# Mutational analysis of a designed minibinder against a chalcone isomerase family protein

The target is a chalcone isomerase family protein from Pseudomonadota.

Target sequence: MAGIAVAGHTRFAGKQLQLNGTGVRRLYGFRVYVASLYLAEPARAASQILERDLPRRLQLVLLRDTTTEQNLDALKEGLIDNNSAAELDAIKPEVTRFMGLIQQVHEVPSGTEIQLDYLPGKGTYTRIGNRDLGLVPGERFNRALLKIWLGDNPIQLTLKRSLLGLESPTL

Starting binder, the first baseline: MTKKEKRKKEILEFMKKYMKENGIYPTKEELKIIKDFLKMVLAELNESKDKEDALKFLAYLKELQDKRQ

Co-folded model of the target and the binder:
């Protein structure tokens, strides 16, 4: 996918996950990253992921250099676009913690691998490159985070469809 | 003027000249897209690709303009 090798399976915390779908984030004719969604069970609808408490991995591999400020802005917009004010208020400490972990990394060069791993009963583990940034607890936070790609107002509709293993008609 | 501000000015002047010479007339919404593009390009450490990136982006803007017909 876009010159990036995408594994068909992966392991996280002793759990084997299968590739559910992969796609390219595009902006203004540029390829920004390859996203790959790994699930314990296949899913073709967002509700099958967002409403079930199962392990999952979202992997991003950057195709361009990015700054942390740009990445945080995109995360904030995606959270606001896909979660109510009440939902975001309920997870405000978790969002603040997540943003703080990401701020420890100044720049994210092309080729960097980002992993957002969810483990039921624990929360979201974040790795950027070779740096483990830590855990943000709770299932509600991970659900809110994944809505950026899988929600009703996703960052890119064609990417959402690709992550769900759905192919667009030709054209 | 800082190094970053000089780099931004040079990219923007190149784009303005190209748009004028090539009949590219951005809408208000497309001006917002231009601003976001500049942020994206300035994140790149290798400024030697600035003109190449600008030309790719300008082709994208031209495509949007052509679809408005």
């Amino acid at each position: 996918m876009a010159g990036i090798a995408v594994a068909g399976h992966t392991r996280f915390a002793g759990k084997q996950l299968q590739l559910n779908g992969t796609g390219v984030r595009r902006l203004y004719g540029f390829r920004v990253y390859v996203a790959s969604l790994y699930l314990a069970e296949p899913a073709r609808a967002a509700s099958q992921i967002l409403e079930r408490d199962l392990p999952r991995r979202l992997q991003l591999v950057l195709l361009r250099d990015t700054t942390t400020e740009q990445n945080l802005d995109a995360l904030k917009e995606g959270l606001i676009d896909n979660n109510s004010a009440a939902e975001l208020d309920a997870i405000k400490p978790e969002v603040t913690r997540f943003m703080g972990l990401i701020q420890q990394v100044h720049e994210v060069p092309s080729g960097t691998e980002i992993q957002l791993d969810y483990l039921p009963g624990k929360g979201t583990y974040t790795r950027i490159g070779n740096r483990d940034l830590g855990l943000v607890p709770g299932e509600r936070f991970n659900r809110a985070l994944l809505k950026i790609w899988l929600g009703d107002n996703p960052i890119q509709l064609t990417l959402k469809r690709s992550l769900l293993g759905l192919e667009s008609p030709t054209l | 003027m800082t190094k970053k501000e000089k780099r931004k000015k040079e990219i923007l002047e190149f784009m303005k000249k190209y748009m004028k010479e090539n009949g590219i007339y951005p809408t208000k919404e497309e001006l917002k897209i231009i601003k976001d593009f500049l942020k994206m390009v300035l994140a790149e450490l290798n400024e030697s690709k600035d003109k190449e990136d600008a030309l790719k982006f300008l082709a994208y803007l031209k495509e949007l303009q052509d679809k408005r017909q």

Every structure, contact and effect on binding described here is computed, drawn from a structure prediction model and its scoring of the interface; none is measured.

## 1. L45K

The first mutant carries one mutation, L45K, and it comes out ahead of the baseline in the prediction. Binder residue 45 lies in the loop after helix 2, close to target residues D65 and E107. In the baseline, L45 contributes only a hydrogen bond from its backbone to D65, and its side chain makes no listed contact. K45 keeps that backbone bond and adds a salt bridge to E107. The gain probably reflects this pairing of opposite charges, which leucine cannot offer. One contact is lost nearby, as binder M40 no longer packs against R64. L45K is carried forward into the new baseline.

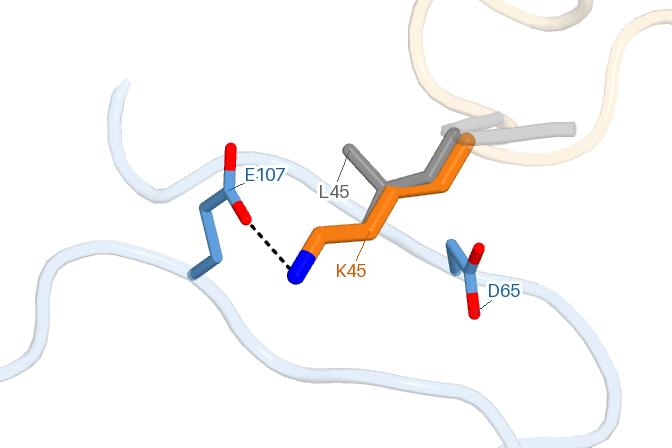
L45K beside target residues D65 and E107, with the old side chain in gray, the new one in orange and the target in blue. Each close-up shows one of several predicted models, with close polar atoms joined by dashes; a bond that most other predictions lack is treated as absent in the text.

## 2. E44Q

The next mutation, E44Q, is expected to help. Residue 44 is K45's neighbor in the same binder loop, and it sits between two target residues of opposite charge, R64 and D65. E44 forms a salt bridge with R64 and its side chain hydrogen-bonds to the backbone of D65, but its negative charge also lies close to the negative charge of D65. Q44 gives up the salt bridge while keeping the hydrogen bond and the packing on both residues. A likely reason for the improvement is relief of the repulsion from D65, which would have to outweigh the lost attraction to R64. Q44 joins the baseline.

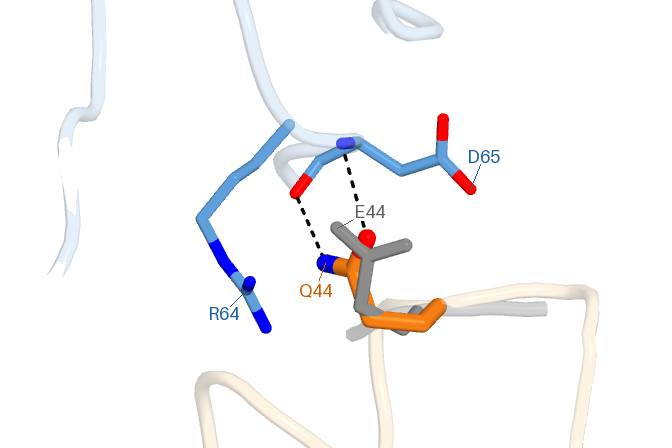
E44Q beside target residues R64 and D65.

## 3. L31K and D36G

This mutant combines two mutations in helix 2 of the binder, L31K and D36G. By the model, it is more likely to bind than the baseline. Residue 31 has no steady contact with the target as either leucine or lysine. Residue 36 does face the target: D36 packs on Y28 and hydrogen-bonds to it, whereas G36, with no side chain, scarcely meets it. Elsewhere, binder Y60 gains packing on G29. The contacts do not readily explain the result, since a hydrogen bond disappears and the prediction still improves. Nor can the benefit be assigned to either mutation, because they are tested only together. Both enter the baseline.

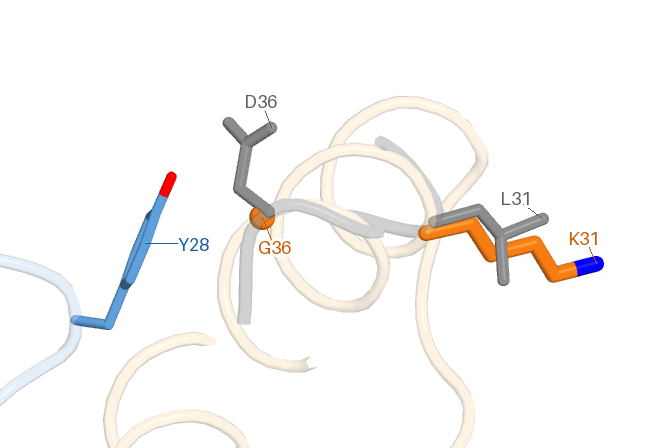
L31K and D36G, with target residue Y28.

## 4. K45P, F57Y and Y60H

Three mutations are made together here: K45P in the loop, and F57Y and Y60H in helix 3. The mutant is predicted to bind far more weakly than the baseline, which therefore stays as it is. Before the change, K45 holds D65 through its backbone and E107 through its charge, F57 packs on Y28 and F30, and Y60 packs on Y28 and G29. The model does not place the mutant reliably, so no new contacts can be read. Proline has no charge with which to pair with E107, which may account for part of the loss, but the three mutations cannot be separated.

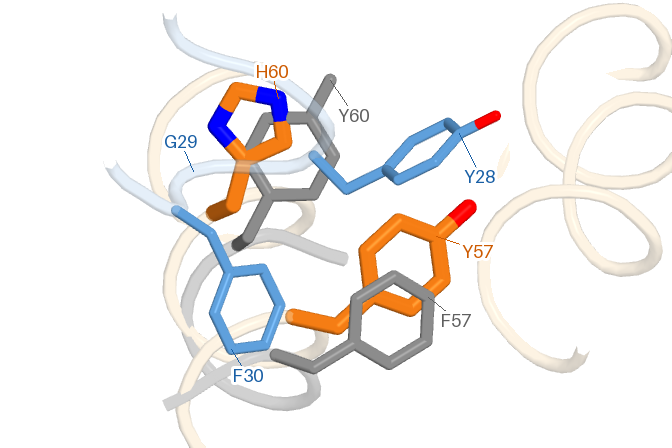
F57Y and Y60H, with target residues Y28, G29 and F30.

## 5. A43Y

A single mutation, A43Y, is expected to hurt badly. Residue 43 is near the end of helix 2, where the small A43 lies only lightly against target residues D65, T67 and Q70. Y43 packs on T67, yet the surrounding contacts suffer: K39 loses its backbone hydrogen bond to Q70, K45 loses its own to D65, and Q44 no longer packs on D65. The large ring is probably too bulky for this spot, so that one new contact costs several established ones. The baseline keeps A43.

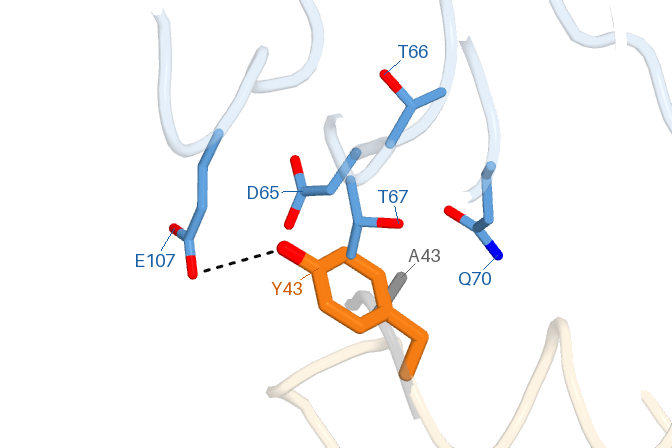
A43Y, with target residues D65, T66, T67, Q70 and E107.

## 6. E10K

The mutation E10K leaves predicted binding essentially unchanged. Residue 10 belongs to helix 1 of the binder and has no steady contact with the target, either as glutamate or as lysine. Reversing the charge here therefore removes no interaction and creates none, which fits the flat result. The baseline retains E10.

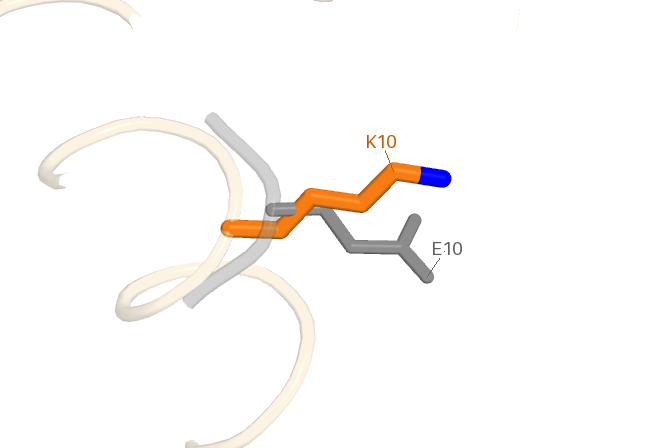
E10K, where no target residue is close enough to be drawn.

## 7. G36V, M40W and A43I

All three mutations in this mutant, G36V, M40W and A43I, fall on the part of helix 2 that faces the target. Together they put it far behind the baseline in the prediction. V36 packs on Y28, which G36 hardly reaches. W40 trades M40's contact with Y28 for new ones with L27 and Q70, while still packing on F30 and R64. I43 now packs on T67. Against these gains, K39 loses its backbone hydrogen bond to Q70 and F57 loses its packing on F30. A plausible reading is that the added bulk disturbs the neighboring contacts, though the mutant does not show which side chain is responsible. None of the three is kept.

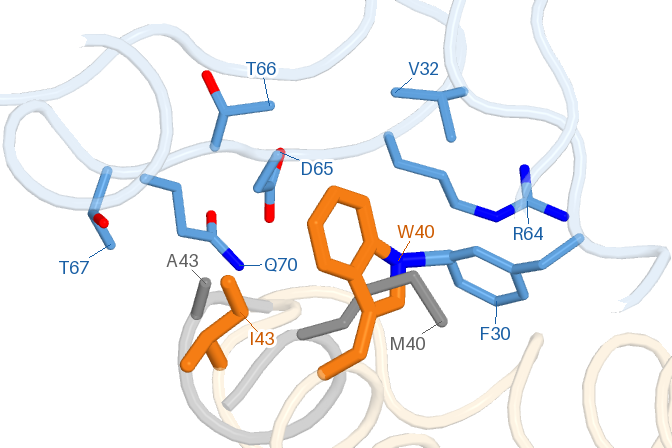
M40W and A43I, with target residues F30, V32, R64, D65, T66, T67 and Q70.

## 8. K8E, K28P and V41A

Here K8E in helix 1 is combined with K28P and V41A in helix 2. The mutant is predicted to bind more tightly than the baseline. None of the three positions has a steady contact with the target, before or after the change, so the interface offers no explanation for the improvement. An effect on the binder's own fold is conceivable, but nothing here demonstrates it, and the three contributions remain unseparated. All three mutations are carried into the new baseline.

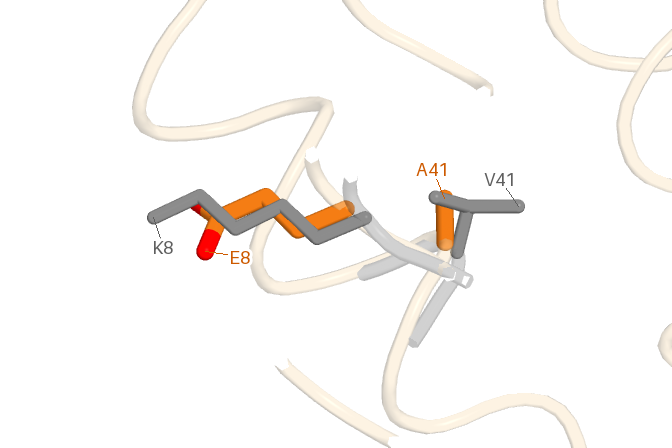
K8E and V41A, where no target residue is close enough to be drawn.

## 9. K39L, F57A and Y60R

The mutations K39L, F57A and Y60R make the binder far less likely to bind, by the model. In the baseline, F57 packs on Y28 and F30, and Y60 packs on Y28 and G29. K39 takes part through its backbone, which hydrogen-bonds to Q70, rather than through its side chain. The mutant's placement is too uncertain for its contacts to be read. One likely contributor is the removal of two aromatic side chains from the same patch, since alanine is much smaller than phenylalanine and arginine brings a charge in place of a ring. The baseline is unchanged.

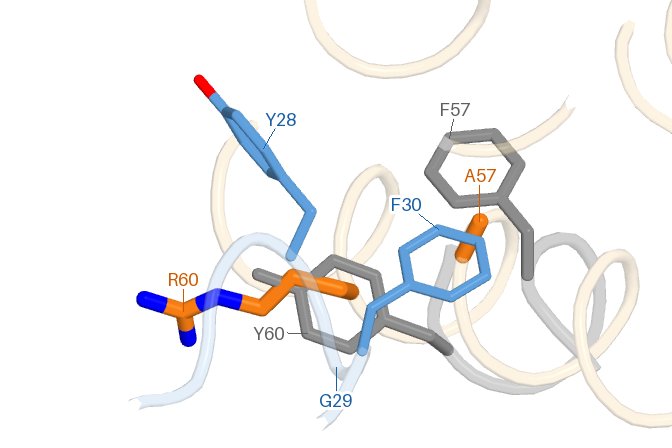
F57A and Y60R, with target residues Y28, G29 and F30.

## 10. Q44E

Q44E restores the original residue at position 44, now in the context of the improved baseline, and it comes out behind in the prediction. E44 recovers the salt bridge with R64, but it loses the side-chain hydrogen bond to the backbone of D65, and its charge again lies near that of D65. The result mirrors that of E44Q, so the two mutants support the same inference: beside D65, a neutral polar side chain suits the loop better than a negative one. Q44 stays in the baseline.

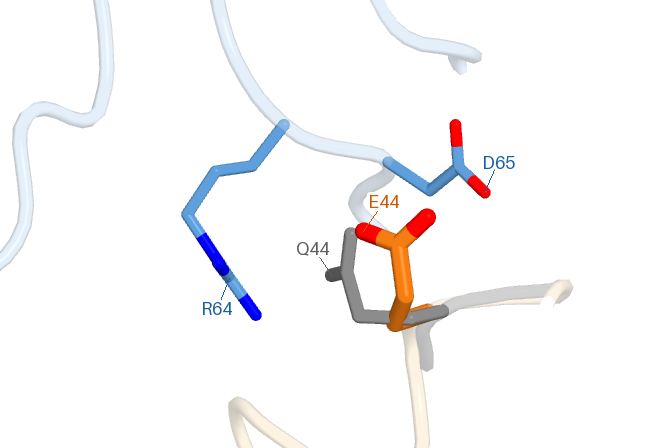
Q44E beside target residues R64 and D65.

## 11. M15L

With M15L, the prediction shows no meaningful difference from the baseline. Residue 15 is in helix 1 and has no steady contact with the target in either form. The mutation also swaps one hydrophobic side chain for another of similar size, so a neutral outcome is unsurprising. M15 remains.

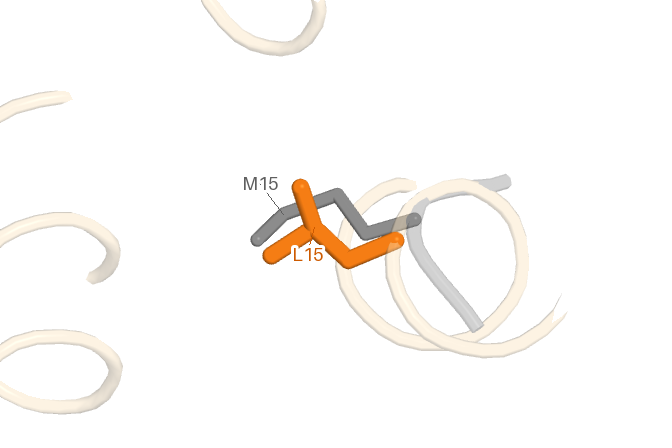
M15L, where no target residue is close enough to be drawn.

## 12. D53T

The single mutation D53T is expected to hurt. D53, in helix 3, packs on F30 and forms a salt bridge with R64. T53 still packs on F30 but has no charge to offer R64, so that salt bridge is gone. The salt bridge between binder K45 and target E107 disappears as well. Loss of charge pairing is the probable reason for the weaker prediction, and because D53T is tested alone, the effect can be traced to this position. The baseline keeps D53.

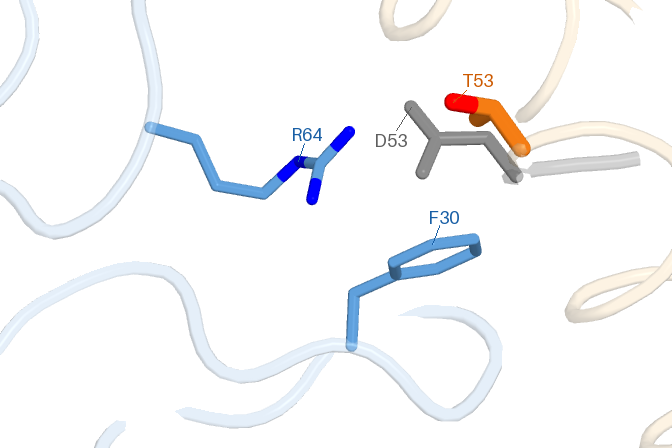
D53T beside target residues F30 and R64.

## 13. M40I, A43L and D53R

This mutant brings together M40I and A43L in helix 2 and D53R in helix 3, and it is predicted to bind far more weakly. In the baseline, M40 packs on Y28 and F30, A43 rests lightly near D65, T67 and Q70, and D53 pairs with R64. No reliable arrangement emerges for the mutant, so its new contacts are unknown. D53R would set a positive charge near the positive R64, a likely source of repulsion, but the other two mutations may also contribute. The baseline stands.

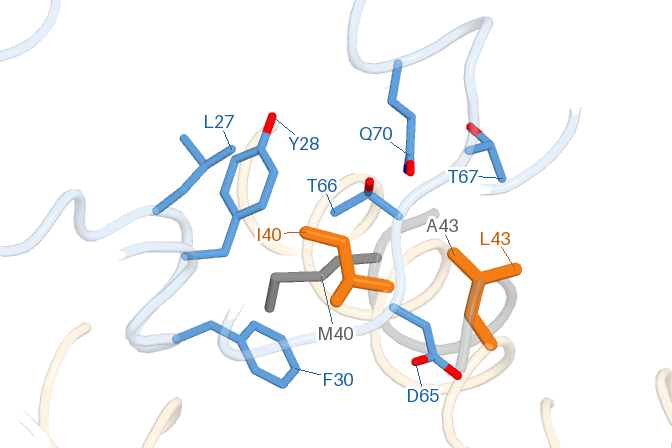
M40I and A43L, with target residues L27, Y28, F30, D65, T66, T67 and Q70.

## 14. E10K on the newer baseline

E10K is examined again, this time on the baseline that includes E8, P28 and A41. Once more, predicted binding is practically the same. K10 has no steady contact with the target, just as E10 has none. Binder M40 gains packing on L27, but this brings no discernible benefit. The repeat agrees with the earlier test, and E10 is retained.

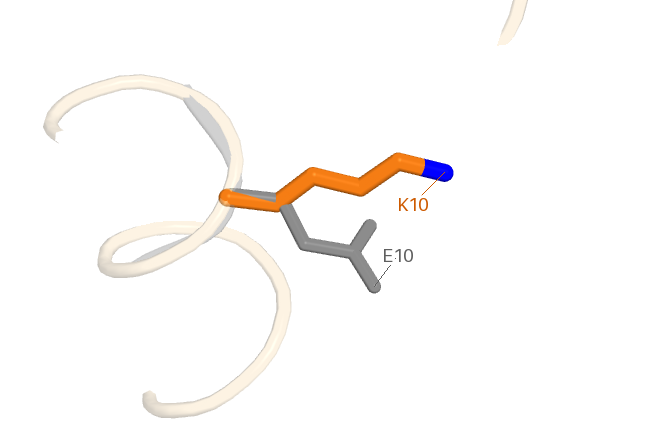
E10K on the newer baseline, where no target residue is close enough to be drawn.

## 15. K16E

K16E reverses a charge in helix 1, and the model rates the mutant level with the baseline. Neither K16 nor E16 has a steady contact with the target. As at position 10, the charge seems to matter little where no target residue is near enough to respond to it. K16 stays.

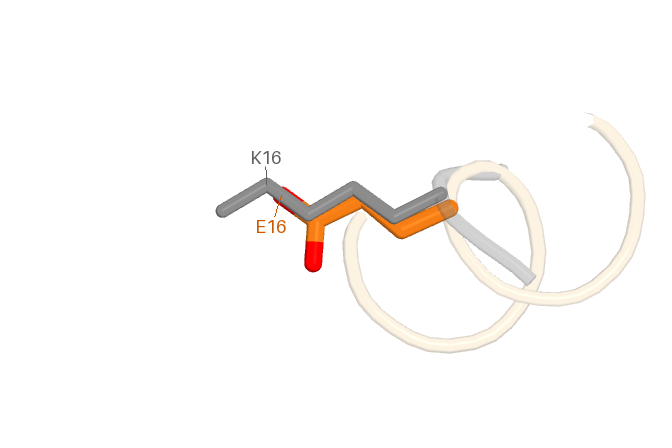
K16E, where no target residue is close enough to be drawn.

## 16. F57D and Y60H

Two helix 3 mutations, F57D and Y60H, leave this mutant far behind the baseline in the prediction. F57 normally packs on Y28 and F30, and Y60 on Y28 and G29. The mutant has no dependable predicted placement, so its own contacts cannot be described. Aspartate puts a negative charge where a hydrophobic ring meets F30, which is a probable cause of much of the harm, although the share due to Y60H is unknown. Neither mutation is adopted.

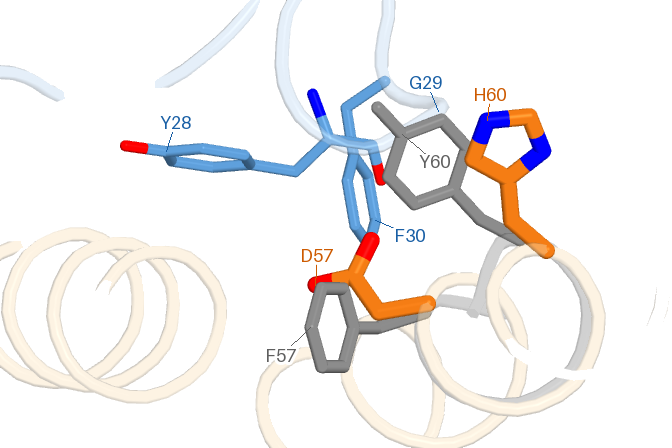
F57D and Y60H laid onto the earlier design's pose, with target residues Y28, G29 and F30.

## 17. I33E, K39E and Y60W

The last mutant combines I33E and K39E in helix 2 with Y60W in helix 3, and it is expected to hurt severely. Its listed contacts nevertheless look intact: E33 still packs on Y28, E39 keeps the backbone hydrogen bond to Q70, and W60 still packs on Y28 and G29. The contacts alone therefore do not explain the drop. Placing a charge at position 33, where a hydrophobic side chain meets Y28, is one possible cause, but the mutations are not separated. The baseline is not altered.

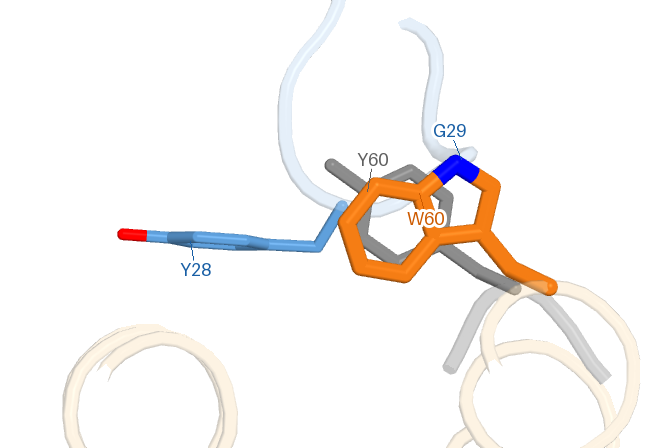
Y60W beside target residues Y28 and G29.

## The final design

The baseline left after the last mutant is the best design overall. It differs from the starting binder by K8E, K28P, L31K, D36G, V41A, E44Q and L45K, and is predicted to bind far more tightly than that starting point.

Final binder: MTKKEKREKEILEFMKKYMKENGIYPTPEEKKIIKGFLKMALAQKNESKDKEDALKFLAYLKELQDKRQ

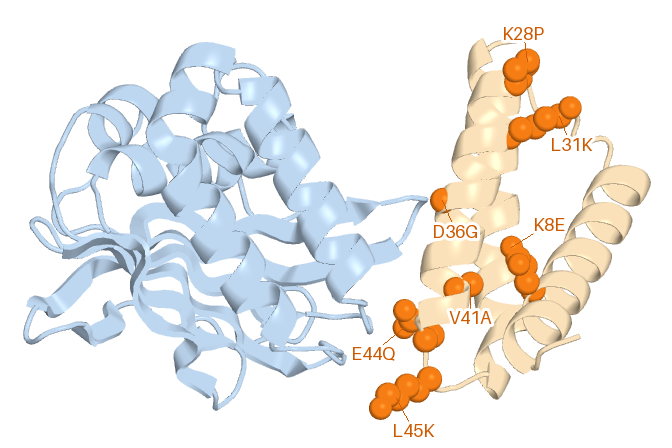
The whole final complex, with the target in pale blue, the binder in pale orange and the side chains that differ from the start as orange spheres.

## What this target wants from a binder

The predictions favor a hydrophobic, largely aromatic patch against target residues Y28, G29 and F30, bordered by matched charges. F57 and Y60 are central to that patch. Every mutant that changes either one fares far worse, though always with other mutations present, so the evidence supports keeping both without proving how much each contributes. I33, F37 and M40 add hydrophobic contacts. Replacements at 33 and 40 appear only in combinations that do badly, and F37 is never varied.

The charged edge gives clearer lessons, because several of its mutations are tested alone. The predictions favor a positive side chain at position 45 to meet E107, a negative one at 53 to meet R64, and a neutral polar one at 44, where glutamate would crowd D65 with like charge. Position 43 favors a small residue: tyrosine alone is strongly unfavorable, and isoleucine and leucine appear only in mutants that fail in the prediction. Glycine at 36 is compatible with the best design, but its own effect is not isolated. At position 39 the useful contact comes from the backbone, so the role of its side chain remains unclear.

Away from the interface, single changes at 10, 15 and 16 make little difference. The combined changes at 8, 28 and 41 do help in the prediction, a reminder that contacts with the target do not account for everything.